# Fitting a helical binder to an MreB-like domain

A surface that mixes greasy side chains with charged ones poses a chemical problem: a binder must cover the former without stranding the latter away from water or a partner. Here that surface belongs to an actin homologue MreB-like C-terminal domain-containing protein from a bioreactor metagenome. Every structure, and every rise or fall in binding, is computed and has not been checked by experiment.

The target sequence: MFAQGHAALCRYYNRLKEYRSITLVDIGGYTVDILTVHDFRLDRSSCASLRMGTITLYSRIQDTLRKSDILLSDELVTDAIQGKIQHSCKDLIQTVVVQTTEDYCKELLNALRERGLDLRLPTVFAGGGAELLESRLRSGDINTVAILNRFANADGYRVLLG

The starting 77-residue minibinder: MSEEEELQILFRFLILVFRAVKKIRRAKDEKEKEEILKKYKKKFKKMAEKTREKNPELGELLLEQLDNFVDYMSEDN

This is the structural model for those sequences.
């Protein structure tokens, strides 16, 4: 819980007639970090971490493509995930990327559920992985109330690196 | 400023605090902890000042939490 001084922020938040409890899911490079928030107060005991950040996704894509003698840098994998890759094998690359990303996202969501998270309750996703997976995180079985875009912070130019 | 935008700012505040707490728990020594606090205090101040440009009430509330942010980061919870 914050020090007593954040009470004004709590009152401000409560005036917005929004969610009393939310789950924060921060999808980073190495880990996916989880925290529950009640009435704008962090529940530090709910903090959990999964070792399946986006580096896991990148490694799986790279390992699969290596079987076809295709070697992509992390930057080119990002391009492929975003549908921007310019490569003579782009049809194969896109097939691998789409399937691997879908499998990764399904596995991540299942891992969250196995930890007791009910994803039909209000959930806020953050981190480069949330931006990368946005369309899948906004599916109808997940109550996604926000996906926090990195371009909205002061740094503007943050790169998705794990 | 729309209510959705205000809510996103408040969620970003929570995420910044969460990230800072996690990094401080992993800090090797007091020097690294101080560097992390300085970095996140700066990030927090920038977010609050930018918020104040469009929503003075929310921006000032965030700025008022700056010292509380440092105290909160130092807690062992």
């Amino acid at each position: 819980m914050f020090a007593q001084g954040h009470a004004a922020l709590c009152r401000y938040y409560n005036r917005l007639k929004e969610y009393r409890s939310i789950t924060l899911v921060d999808i980073g490079g190495y880990t996916v970090d989880i925290l529950t928030v009640h009435d704008f107060r962090l529940d530090r005991s709910s903090c959990a971490s999964l070792r399946m950040g986006t580096i896991t996704l990148y490694s799986r894509i790279q390992d699969t493509l290596r079987k076809s003698d295709i070697l992509l840098s992390d930057e080119l994998v990002t391009d492929a995930i975003q549908g921007k890759i310019q490569h003579s094998c782009k049809d194969l690359i896109q097939t691998v990327v789409v399937q691997t990303t879908e499998d990764y996202c399904k596995e991540l969501l299942n891992a969250l559920r196995e930890r007791g998270l009910d994803l039909r309750l209000p959930t806020v996703f953050a981190g480069g992985g949330a931006e990368l997976l946005e369309s899948r995180l906004r599916s109808g079985d997940i109550n996604t109330v926000a996906i926090l875009n990195r371009f909205a912070n002061a740094d503007g130019y943050r790169v998705l690196l794990g | 400023m729309s209510e959705e935008e205000e809510l996103q700012i408040l969620f970003r505040f929570l995420i910044l605090v969460f990230r800072a707490v996690k990094k401080i728990r992993r800090a090797k020594d007091e020097k690294e902890k101080e560097e992390i606090l300085k970095k996140y205090k700066k990030k927090f101040k920038k977010m609050a000042e930018k918020t104040r440009e469009k929503n003075p009430e929310l921006g000032e509330l965030l700025l008022e939490q700056l010292d509380n942010f440092v105290d909160y980061m130092s807690e062992d919870n």

Each trial mutates the best binder so far, called the reference, and is compared with it.

## Leucine 61 and the first helix

What does L61Q do? Computed binding drops sharply. On the binder's third helix, leucine rests against target L9 and Y12, whereas glutamine only grazes target A8. A polar amide probably makes a poor cover for this greasy patch.

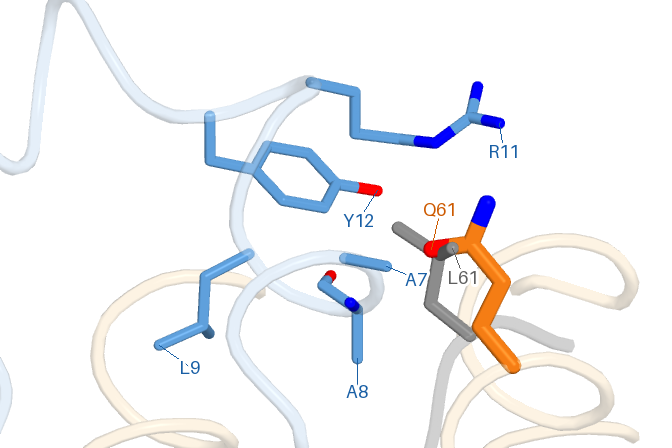
L61Q near target A8, L9 and Y12, with the old side chain gray, the new one orange and target residues blue. Here and below, any dashes link polar atoms that lie close in one sampled model; only those that persist from model to model count as bonds in the text.

How does F11Q + R12K + R19H + N77I fare? The binder is far less likely to bind, by the model, and cannot be placed reliably. The mutations remove F11's hydrophobic ring and the arginine that pairs with target D26, but no single one can take the blame.

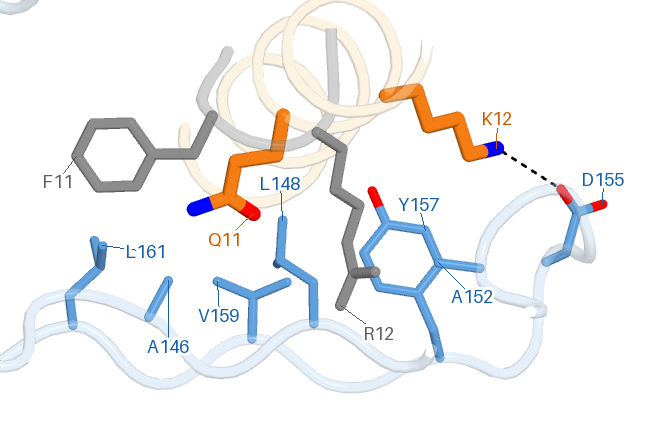
F11Q and R12K near target A146, L148 and A152.

What about R12I alone? Predicted affinity rises, and this becomes the reference. On the first helix, arginine lies against target L148 and A152 and hydrogen-bonds to the N149 backbone. Isoleucine gives up that bond but keeps the packing and adds target F151 and Y157. The binder shifts, bringing its I9 onto target L160 and L161. A nonpolar side chain seems to suit these aromatic neighbours.

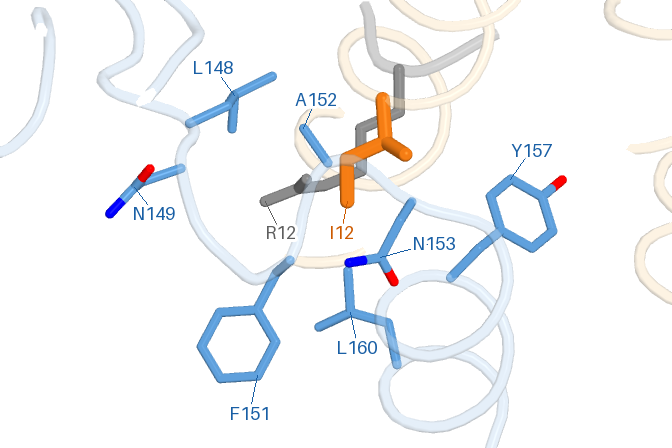
R12I among target L148, F151, A152 and Y157.

What happens with R19W, further along that helix? Predicted affinity falls steeply. Arginine forms a salt bridge with target D26 and a hydrogen bond to the A152 backbone. With tryptophan, no dependable binding arrangement emerges, plausibly because a bulky neutral ring cannot replace that charge pairing.

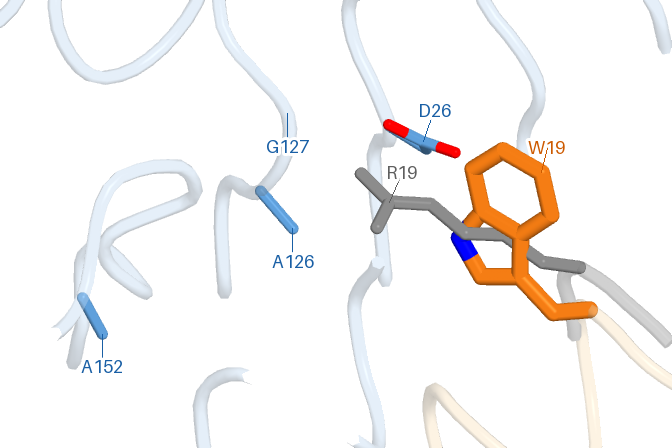
R19W beside target D26 and A152.

And the charge reversal E6K? It is predicted to weaken binding greatly. Near the first helix's start, glutamate hydrogen-bonds to target Y12 and pairs with R15. Lysine merely brushes that tyrosine and is probably repelled by the arginine.

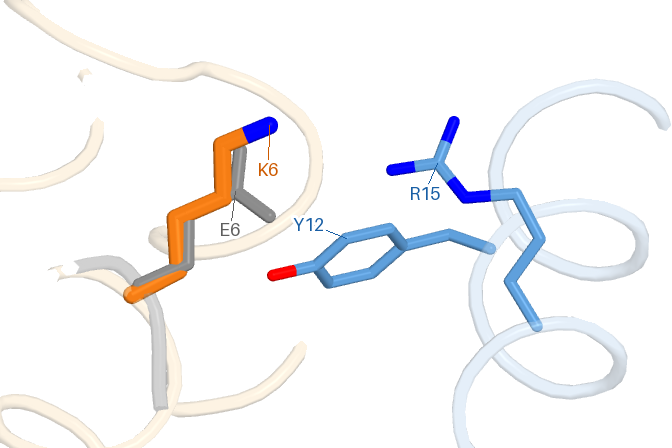
E6K facing target Y12 and R15.

## The tail and the other helices

Does another reversal, E75R, matter? Computed binding is about the same, so the reference stays. In the binder's tail, a salt bridge with target R44 gives way to packing between like charges. That bridge may contribute little, perhaps because a loop can adjust.

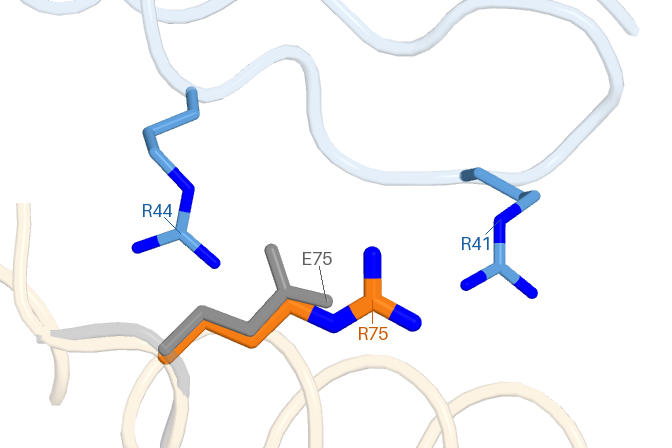
E75R near target R41 and R44.

What comes of L58I? Predicted affinity holds steady, and the mutation is not kept. This third-helix leucine only skims target Y12, and isoleucine makes no lasting contact, so there seems little to lose. New salt bridges from binder E57 to target R11 and R15 bring no net gain.

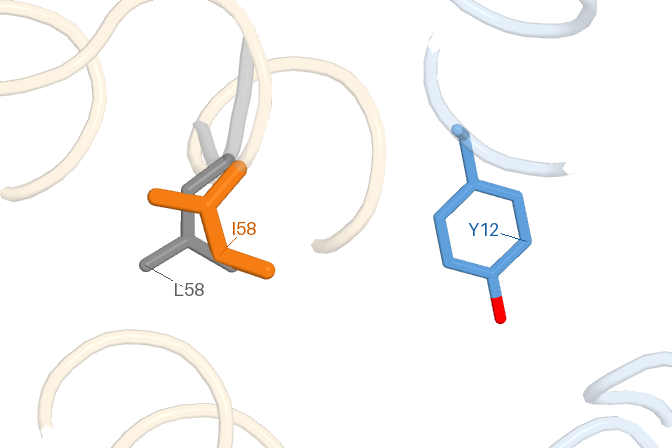
L58I beside target Y12.

How about M47F on the second helix? Computed binding goes down. Both side chains contact target Y157, but the binder shifts. Its I9, F13 and L16 lose target L161, Y157 and N153 respectively, while contacts form around target F40 and L42. The rigid ring may force an unfavorable trade.

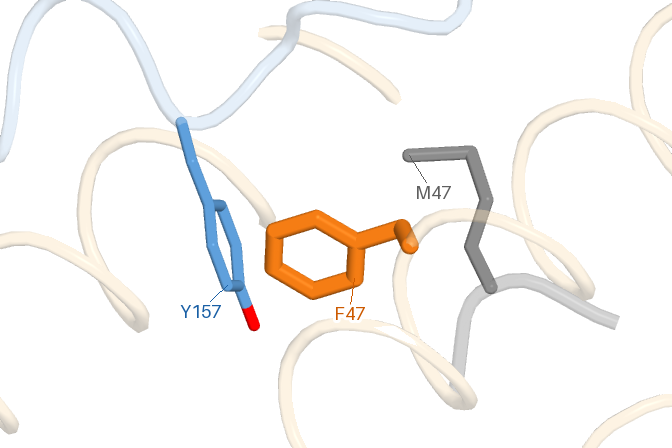
M47F against target Y157.

## Across the binding face

What does K22E + E57P + E64R + Y72H bring? A large fall in predicted affinity. Binder K22 loses its salt bridges to target D26 and D33, leaving an acid near acids. Position 64 loses its hydrogen bond to target Y13, and histidine 72 still touches target R44 but no longer bonds to its backbone. Proline may also disturb the third helix, and any of these could contribute.

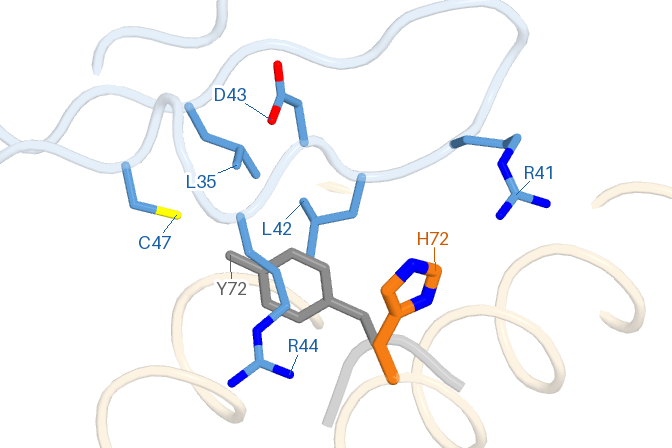
Y72H near target L42, R44 and C47.

Where does I15M + K50L + T51I + N68T lead? By the model, the binder is less likely to bind. Methionine keeps target L24 and A126 but trades V124 for D26 and L148, while position 50 moves from target L161 to R158. Hydrogen bonds vanish from binder T51 to target Y157, and from binder N68 to target F40 and R41. The new packing may not repay those losses.

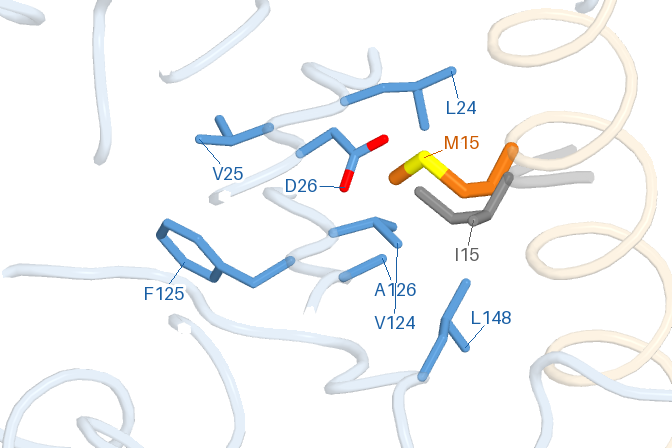
I15M among target L24, D26, V124 and A126.

What follows from L58H + L61N + Y72Q + E75T? Computed binding plunges, and the binder's placement becomes uncertain. In the reference, L61 covers target Y12 and Y13, and Y72 lies against target L42 and R44. Smaller or more polar replacements probably strip useful packing from both ends of the third helix.

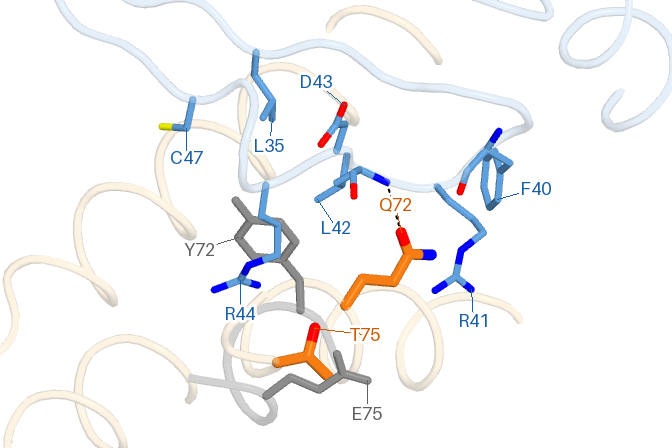
Y72Q and E75T near target L42 and R44.

How does E5Q + F18V + N68E + D71E compare? It is predicted to strengthen binding and becomes the reference, with R12I retained. Valine keeps phenylalanine's contacts with target L24, D33 and L35, though not I34. Glutamate 68 exchanges hydrogen bonds for a salt bridge with target R41, while binder Q5 and E71 hardly reach the target. The charge pair or the reduced bulk may help, but neither is tested alone.

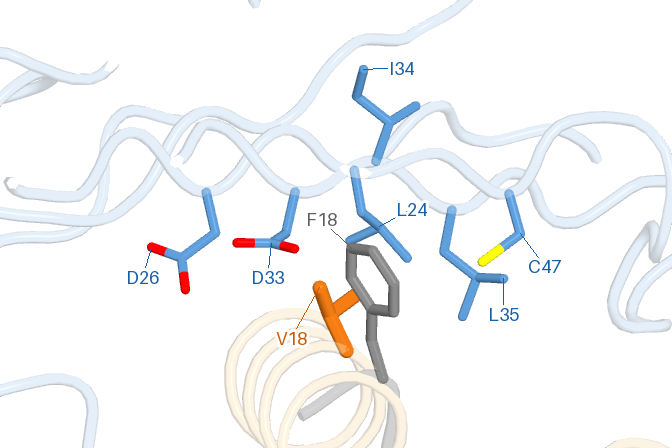
F18V beside target L24, D33 and L35.

## Around the binder's phenylalanines

What does F11Q do by itself? Predicted affinity drops a long way. Phenylalanine nestles among target Y19, I22, V124, V145 and A146, and glutamine retains only V124 from that group. This pocket appears to need a large nonpolar occupant.

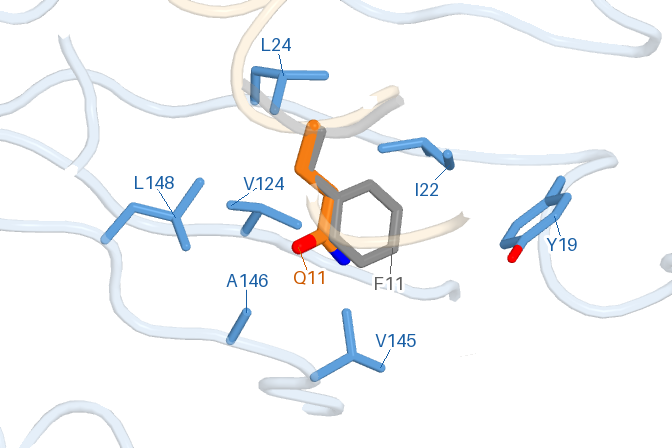
F11Q among target Y19, I22, V124 and V145.

And L10Q + F13M + E60S + E64Y? Binding becomes much less likely, by the model. Binder positions 13 and 60 let go of target Y157 and L9 respectively, and position 64 loses its hydrogen bond to target Y13. Glutamine 10 finds target N14 and L16, apparently too little to offset losses on two helices.

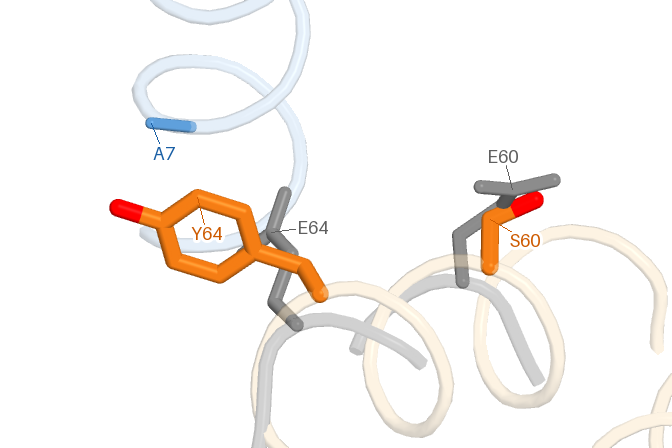
E64Y and E60S near target A7, with the old binder overlaid on the new pose.

What does the added hydroxyl of F69Y change? Computed binding goes down sharply. On the third helix, phenylalanine just reaches target L42, while tyrosine settles against it and bonds to the target F40 backbone. However, binder Q65 loses its own bond to that backbone, and binder E64 loses its bond to target Y13. The hydroxyl may disrupt a better arrangement.

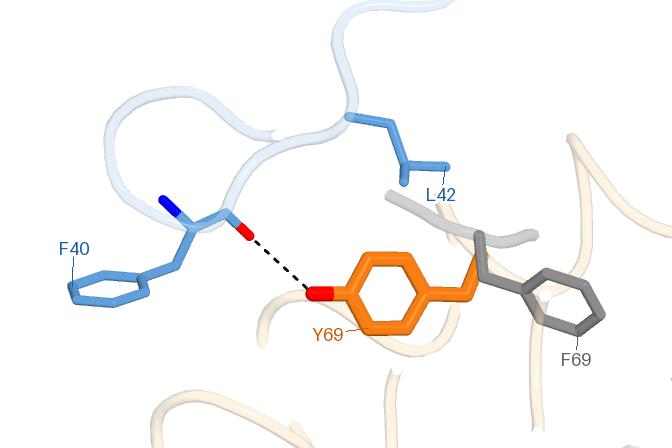
F69Y beside target F40 and L42.

What is the effect of E3T + F11W + R25M + K50V? Predicted affinity falls. Tryptophan keeps phenylalanine's partners and adds target L148, and threonine bonds to target R15. Meanwhile, position 25 loosens from target C47, and binder L14 and I15 lose target V37 and V124 respectively. The larger ring may displace its neighbours, although the accompanying mutations leave that uncertain.

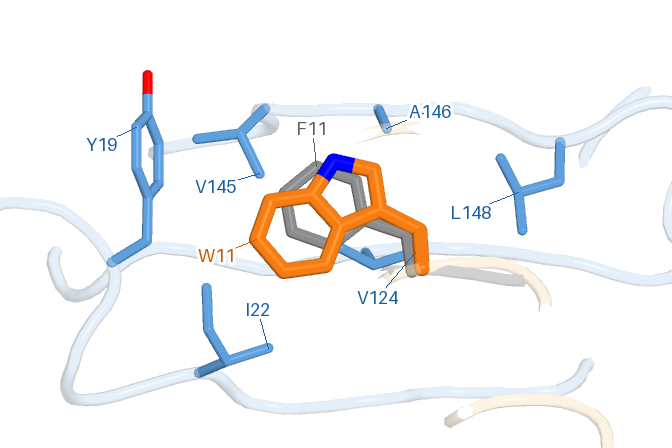
F11W among target Y19, I22, V124 and L148.

## The whole interface

The best design carries E5Q + R12I + F18V + N68E + D71E. Its interface is confidently modelled, and its predicted binding is far stronger than the starting binder's.

Its sequence: MSEEQELQILFIFLILVVRAVKKIRRAKDEKEKEEILKKYKKKFKKMAEKTREKNPELGELLLEQLDEFVEYMSEDN

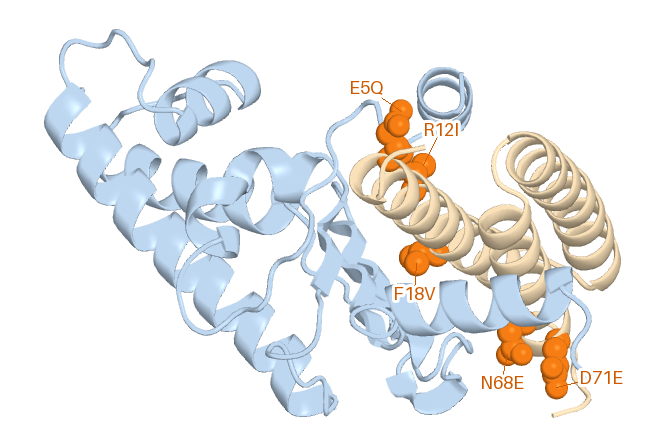
The final complex, with the target pale blue, the binder pale orange and side chains changed from the start as orange spheres.

The predictions favor a first helix with a nonpolar middle: phenylalanine at 11 for the pocket around target V124, and isoleucine at 12 against target A152 and Y157. Charged binder residues flank it, with E6 meeting target R15, R19 meeting target D26, and K22 meeting target D33. The evidence for binder K22, like that for I15 and V18, comes only from combined mutations.

On the other helices, the predictions favor methionine at 47, leucine at 61 and phenylalanine at 69, with less direct support for glutamate at 68 beside target R41 and tyrosine at 72 beside target R44. They argue against polar replacements at 11 and 61, a positive charge at 6, and bulky rings at 19 and 47. An extra contact is also best avoided when making it costs neighbouring residues their grip.